Binding a nanobody to the bacterial S23 ribosomal protein

This site on the bacterial S23 ribosomal protein posed a mixed chemical problem. Nonpolar side chains lay among lysines and arginines on its helices, next to an N-terminal stretch offering backbone groups and an aspartate. A binder had to cover the greasy surface while accommodating both kinds of charge. All structures and binding changes here were computed, and none was confirmed by measurement.

Target sequence: MKSHKDLIVYQRAMTYVKSVYDCSSTFPDSEKFGLMNQLRRAAVSIPSNIAEGAARQTKKEFVQFLYIALGSLSEVETQLELAKLLGYLKDNIILIDENSQIRRMLLKLIESLRNG

Starting nanobody, numbered sequentially rather than by an antibody scheme: EVQLVESGGGVVQPGGSLRLSCAASGFTLSSYVMYWYRQAAGIERELIAAIFDDGVTYYVDSVKGRFTISRDNSENTMYLQMNSLRAEDTGLYYCARHRPNKYPGDMRPEAVDSWGQGTLVTVSS

Co-folded model of the target and the binder:
């Protein structure tokens, strides 16, 4: 791997961030510094931690950052569920499904790093 | 011996469809991350689609919504259904097997340990 940009999971995470920004753009203005801000920060953290981990010298460090990315993925999932509960989103199925697929890719990457 | 044999390439008009096949032998296709790459004249091979061993798929933006990667594990065969073909889809299409000691989902050709011979797709009016 020459850089984090060579990883499919990074590319999908970047697209996912855009999708989160698009869906949160319809949140009420009262949430601009509340749930909207928190959701967008958690989403951005996903590809950011993949990139940071990939730049580290050891596989152990890379794994540590991949677990941080997993945590951010779970945070986004929870915040999307909250947005639906509060009536800001009518449907979050596509975003939750994409979240699950990115999670599976991250776990597979972690397993590869631990075994090899 | 690991072998990958592509078929299904041909000449088609813009907007048309083709289905490529990749018959695998010497290994269980569903145990590996598998790829389709495309090579246009004068450029490097580029990843266009992937299917992971657990069934997760990936597509580059230029083909997303038009191409579908799939597999039939009983036939040990991978497919690429190509719809709404465009002139820029013209090229040599390769199926490829992920190199196990490289990170899964590394998009570079270096992450491949086995290539098919390629099948030519020409989209012309």
């Amino acid at each position: 791997m020459k850089s984090h940009k060579d990883l499919i999971v990074y590319q999908r995470a970047m697209t996912y961030v855009k999708s989160v920004y698009d869906c949160s753009s319809t949140f009420p203005d009262s949430e601009k510094f509340g749930l909207m801000n928190q959701l967008r920060r958690a989403a951005v953290s996903i590809p950011s931690n993949i990139a940071e981990g990939a730049a580290r010298q050891t596989k152990k460090e890379f794994v540590q950052f991949l677990y941080i990315a997993l945590g951010s993925l779970s945070e986004v999932e929870t915040q999307l569920e909250l947005a639906k509960l509060l009536g800001y989103l009518k449907d979050n199925i596509i975003l939750i499904d994409e979240n699950s697929q990115i999670r599976r890719m991250l776990l597979k990457l972690i397993e590869s790093l631990r075994n090899g | 011996e690991v072998q990958l044999v592509e078929s299904g390439g041909g000449v088609v008009q813009p907007g048309g469809s083709l289905r490529l096949s990749c018959a695998a032998s010497g290994f269980t296709l569903s145990s590996y991350v598998m790829y389709w790459y495309r090579q246009a004249a004068g450029i490097e091979r580029e990843l266009i689609a992937a299917i992971f061993d657990d069934g997760v798929t990936y597509y580059v933006d230029s083909v997303k919504g038009r191409f579908t990667i799939s597999r039939d594990n009983s036939e040990n065969t991978m497919y690429l259904q190509m719809n709404s073909l465009r002139a820029e889809d013209t090229g040599l299409y390769y199926c490829a097997r992920h190199r196990p000691n490289k990170y899964p989902g590394d998009m570079r050709p270096e992450a491949v340990d086995s290539w098919g011979q390629g099948t030519l797709v020409t989209v012309s009016s």

At the start, the binder's CDR2 loop lay against target Ile8 and Met105 and the basic residues around them. CDR3 reached from the target's N terminus to Leu109 and Leu113. This nanobody was the first working design.

Our model suggested that Tyr35→Phe/Phe52→Tyr enhanced recognition of the target. In CDR1, position 35 gave up a glancing contact with target Ile8. In CDR2, Tyr52 added a hydroxyl while keeping its ring against target Ile8, Met105 and Lys108. Binder Met107 gained target Gln11, and binder Tyr103 lost target Leu7. These small shifts did not clearly explain the gain. Both edits were carried forward.

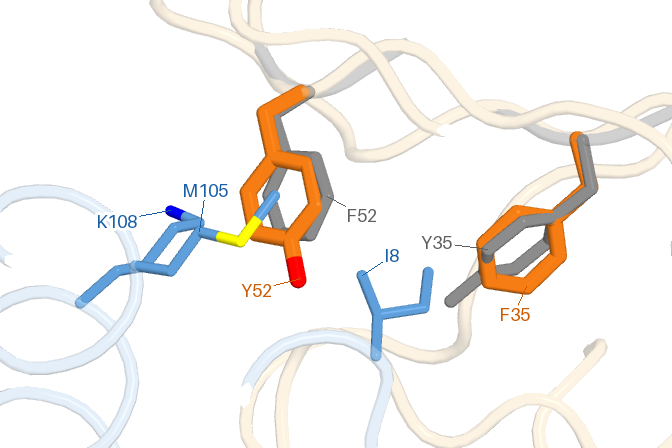
Phe52→Tyr and Tyr35→Phe, with old side chains gray, new ones orange, and target Ile8, Met105 and Lys108 blue. Dashes in these pictures mark polar contacts in a single prediction; the text counts only contacts that most of the models share.

For Val33→Leu/Val56→Ile, predicted affinity rose relative to the working design. Leu33 in CDR1 made no lasting contact, where valine had grazed target Lys108. Ile56 in CDR2 kept target Gln101, Arg104 and Met105, perhaps covering them better with its extra carbon, and binder Asp54 gained a salt bridge to target Lys108. Neither edit could be credited alone, and both were kept.

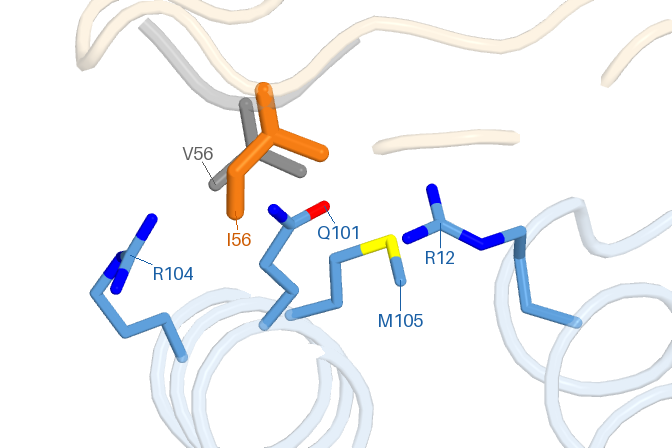
Val56→Ile with target Arg12, Gln101, Arg104 and Met105.

With Tyr103→Phe/Asp106→Gly, the binder was predicted to hold the target far less firmly. Tyr103 in CDR3 had rested against target Met1, Phe62, Leu109 and Leu113, but phenylalanine kept only Met1. Glycine could not replace Asp106's hydrogen bond to the target Met1 backbone, and binder Arg108 lost its salt bridge to target Asp6. Glycine's flexibility may have loosened the loop. The pair was dropped.

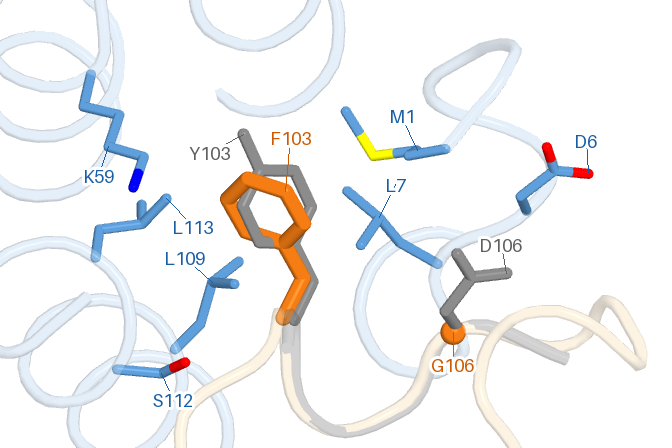
Tyr103→Phe and Asp106→Gly with target Met1, Asp6, Leu109 and Leu113.

Phe35→Tyr/Lys102→Ala made computed binding stronger. The restored Tyr35 only brushed target Ile8, as phenylalanine did in the working design. In CDR3, Ala102 scarcely reached target Ser112, with which Lys102 had shared a backbone hydrogen bond. Removing a positive charge near a basic helix may have helped, though the contacts did not establish this. Both edits entered the working design.

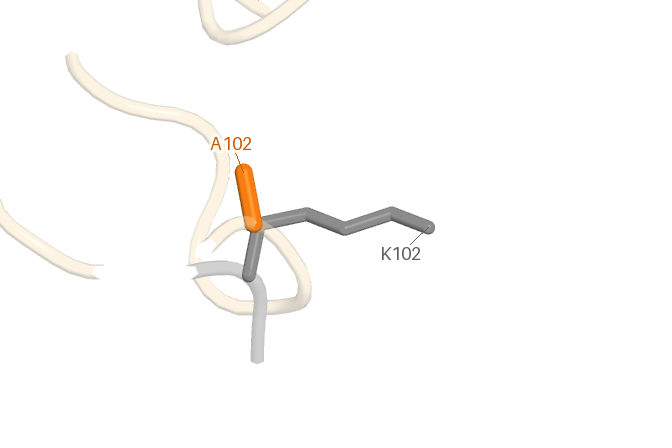
Lys102→Ala, with no target residue near enough to be drawn.

Introducing Tyr35→Ile/Tyr58→Glu was expected to lower binding sharply. Tyr35 had been marginal to the interface, whereas Tyr58 in CDR2 had covered target Ile8, Gln11 and Arg12. The variant could not be placed reliably, so its contacts were unknown and lost aromatic packing was only a possible cause. The working design stood.

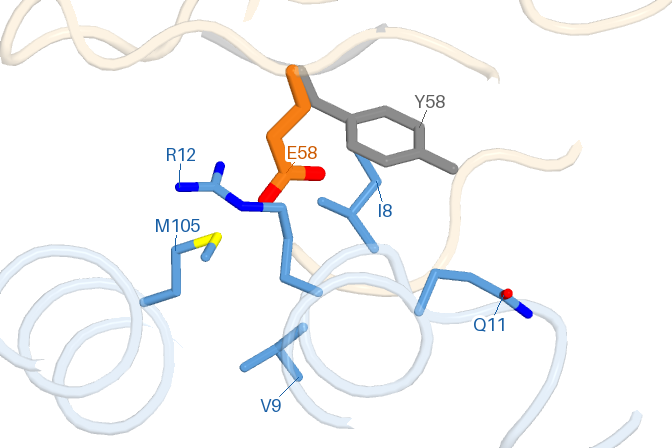
Tyr58→Glu laid onto the earlier design's pose, with target Ile8, Gln11 and Arg12.

The Ile56→Glu/Arg108→Met variant looked, in the model, like a much worse binder than the working design and was set aside. Glu56 formed a salt bridge with target Arg104 but left target Met105, while binder Asp54 lost its own bridge to that arginine. In CDR3, neutral Met108 still touched target Lys2 and Asp6 but lost Met1 and the charge pairing with Asp6. A new salt bridge apparently could not repay these losses.

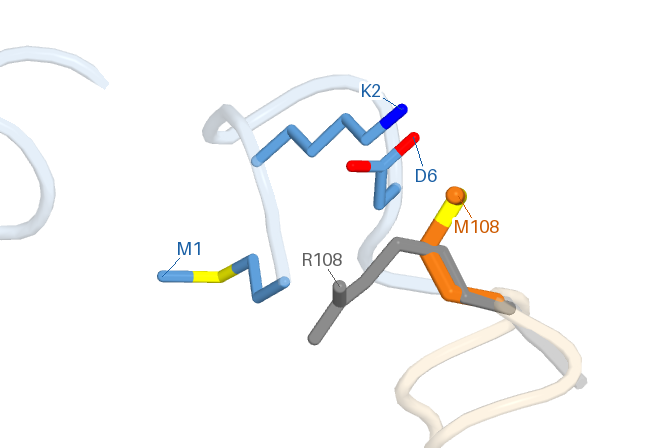
Arg108→Met with target Met1, Lys2 and Asp6.

Our model suggested that Tyr103→Arg/Arg108→Lys hindered recognition. Arg103 kept target Leu7 and Leu109, lost Met1, Phe62 and Leu113, and brought positive charge near target Lys2. Lys108 touched target Asp6 without forming a salt bridge, so preserving the charge did not preserve the interaction. Neither edit was kept.

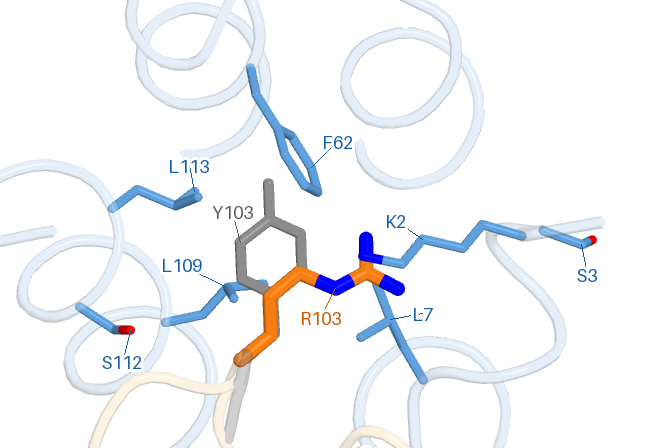
Tyr103→Arg with target Lys2, Leu7, Phe62, Leu109 and Leu113.

For Ala50→Leu/Thr57→Lys, both in CDR2, predicted affinity fell. Leu50 pressed against target Ile8, which alanine had hardly reached, and Lys57 retained the backbone hydrogen bond to target Arg12. However, binder Tyr58 lost target Gln11, and binder Arg108 lost target Lys2. Crowding, or added positive charge near a basic surface, could have been responsible. The working design was unchanged.

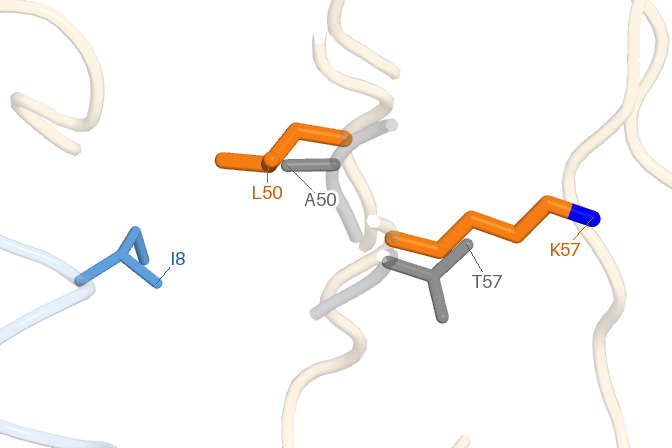
Thr57→Lys and Ala50→Leu with target Ile8.

With Asp106→Ser/Val112→Ile, the modelled binder held the target less firmly, and the pair was discarded. Position 112 in CDR3 made no persistent contact in either form. Ser106 only skimmed target Asp6 and Leu7, losing the hydrogen bond and packing with Met1. Those contacts seemed worth more than relief from the repulsion between binder Asp106 and target Asp6.

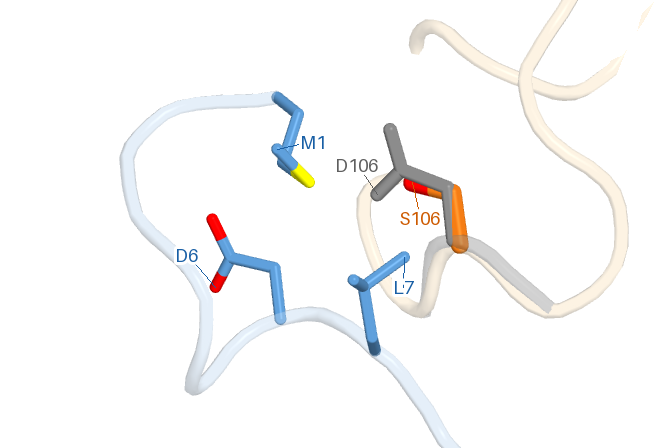
Asp106→Ser with target Met1, Asp6 and Leu7.

Tyr103→Trp/Arg108→Tyr made predicted binding weaker. Tryptophan preserved most of the nonpolar contacts, missing only target Leu7. Tyr108 lay against target Met1 and Lys2 but had no charge to pair with Asp6. Either the bulkier ring or the missing salt bridge could have mattered, and neither edit was retained.

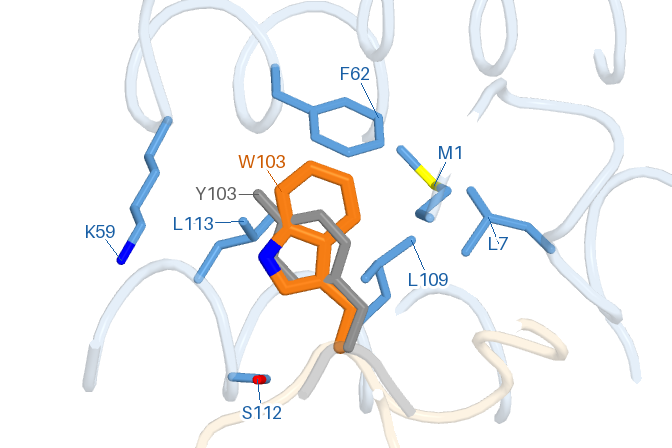
Tyr103→Trp with target Met1, Leu7, Phe62, Leu109 and Leu113.

Introducing Pro104→Val/Met107→His into CDR3 was predicted to lower binding greatly. Val104 gained a backbone hydrogen bond with target Ser112 but lost proline's contact with Leu109. His107 added hydrogen bonds to the backbone of target Lys5 and Asp6 but lost Gln11. New hydrogen bonds must displace bonds to water, so they may have compensated poorly for lost packing. Both edits were rejected.

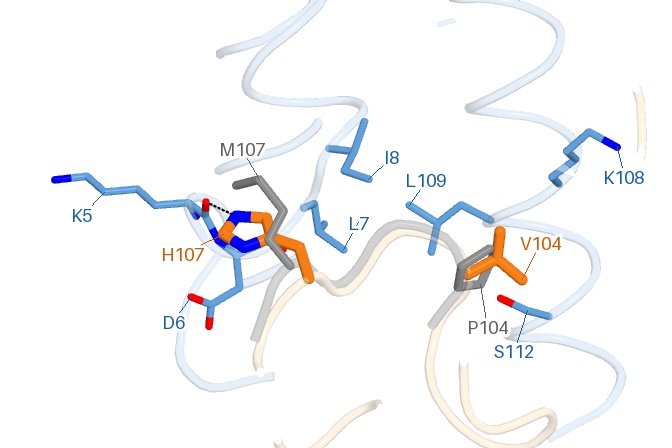
Met107→His and Pro104→Val with target Lys5, Asp6, Leu109 and Ser112.

The Met107→Arg/Arg108→Ser variant looked like a worse binder in the calculation and was not adopted. Arg107 kept methionine's contacts and added a hydrogen bond to the target Lys5 backbone. Short Ser108 lost the salt bridge to target Asp6 and most of its packing. An arginine one position earlier thus appeared to be no substitute.

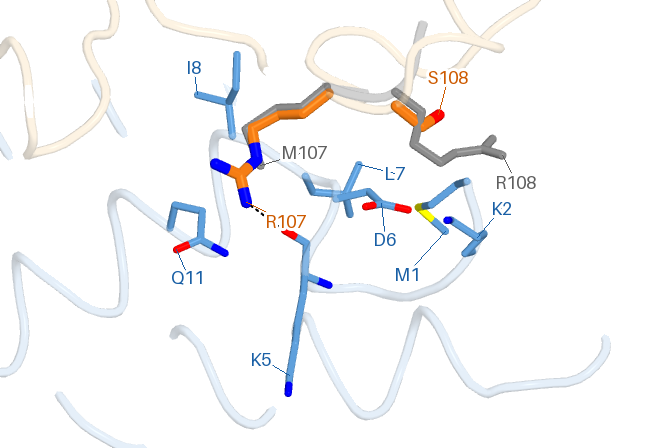
Met107→Arg and Arg108→Ser with target Met1, Lys5, Asp6 and Gln11.

Our model suggested that Asp106→Ser/Arg108→Ser impaired recognition. The serines made only faint contacts, giving up both the hydrogen bond to target Met1 and the salt bridge to target Asp6. They were probably too short to grip the target's N terminus. The working design stayed in place.

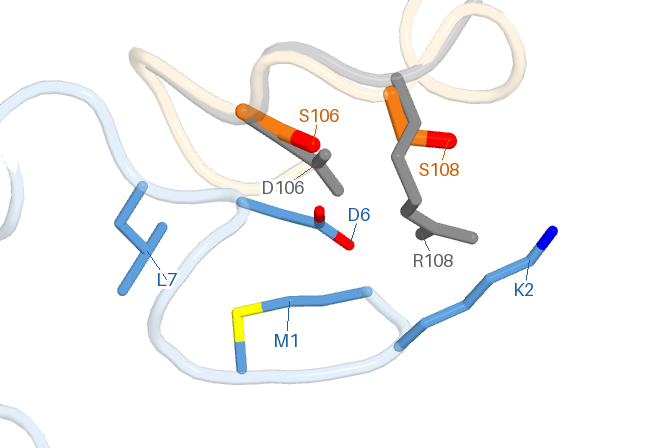
Asp106→Ser and Arg108→Ser with target Met1, Lys2, Asp6 and Leu7.

For Tyr58→Arg/Pro104→Ile, computed affinity fell steeply, and the pair was dropped. The edits removed the ring beside target Ile8 and Arg12 and the proline against target Lys108, Leu109 and Ser112. No trustworthy bound structure emerged, so repulsion between binder Arg58 and target Arg12 remained conjecture.

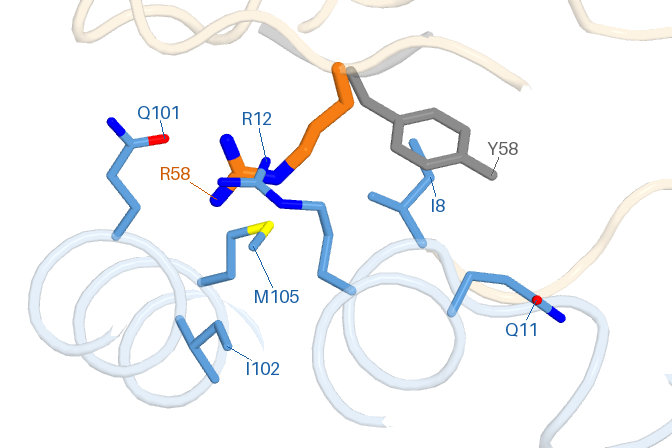
Tyr58→Arg laid onto the earlier design's pose, with target Ile8, Gln11, Arg12 and Met105.

With Tyr58→Asn/Pro104→Met, the binder was predicted to hold the target about as firmly as before. Asn58 kept target Ile8, lost Gln11 and hydrogen-bonded to Arg12. Met104 kept target Lys108, lost Leu109 and made a backbone hydrogen bond with Ser112. Neither original side chain seemed indispensable, but the working design was retained.

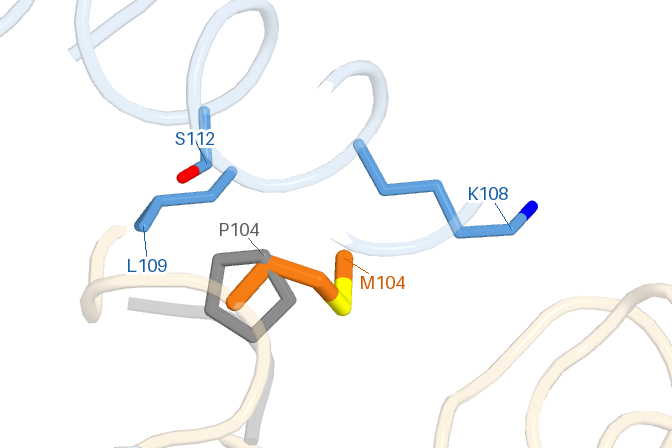
Pro104→Met with target Lys108, Leu109 and Ser112.

Tyr52→Trp/Pro104→Glu made modelled binding far weaker. Trp52 kept tyrosine's partners, and Glu104 lay against target Lys108 and Leu109 without a salt bridge, while making a backbone hydrogen bond with Ser112. Binder Ile56 lost target Gln101, and binder Tyr58 lost target Gln11. The larger ring may have displaced its neighbours, or the unpaired carboxylate may have been costly to bury. Neither edit was kept.

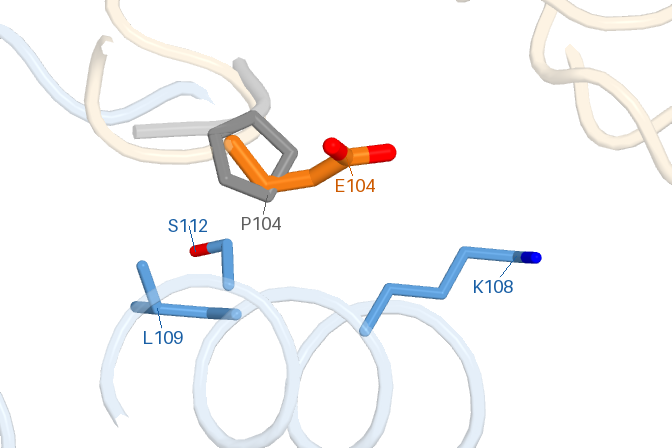
Pro104→Glu with target Lys108, Leu109 and Ser112.

The best design overall was the fourth variant, which differed from the start by Val33→Leu/Phe52→Tyr/Val56→Ile/Lys102→Ala. It was predicted to bind far better than the start, with a confidently modelled interface.

Final sequence: EVQLVESGGGVVQPGGSLRLSCAASGFTLSSYLMYWYRQAAGIERELIAAIYDDGITYYVDSVKGRFTISRDNSENTMYLQMNSLRAEDTGLYYCARHRPNAYPGDMRPEAVDSWGQGTLVTVSS

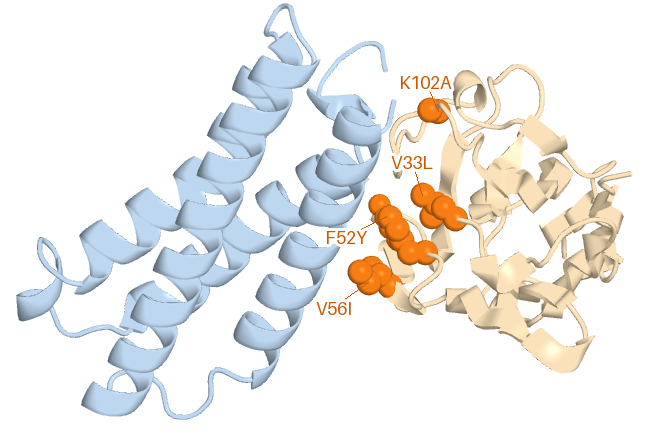
The final complex, with the target pale blue, the binder pale orange and side chains that differ from the start as orange spheres.

In CDR2, the predictions favored Tyr52 and nonpolar Ile56 over target Met105, with binder Asp53 and Asp54 facing the basic patch of target Arg104 and Lys108. Binder position 58 suited a neutral residue able to meet target Ile8 and Arg12: tyrosine, or asparagine when accompanied by Met104. In CDR3, they favored Tyr103 on the nonpolar patch, proline at 104 against the helix, and Asp106, Met107 and Arg108 along the target's N terminus, with the arginine paired to target Asp6. Because edits came in pairs, single-residue lessons remained inferences. With that caution, the predictions argued against replacing binder Asp106 or Arg108, adding charge at binder positions 56 to 58, 103 or 104, and adding bulk at 50 or tryptophan at 52.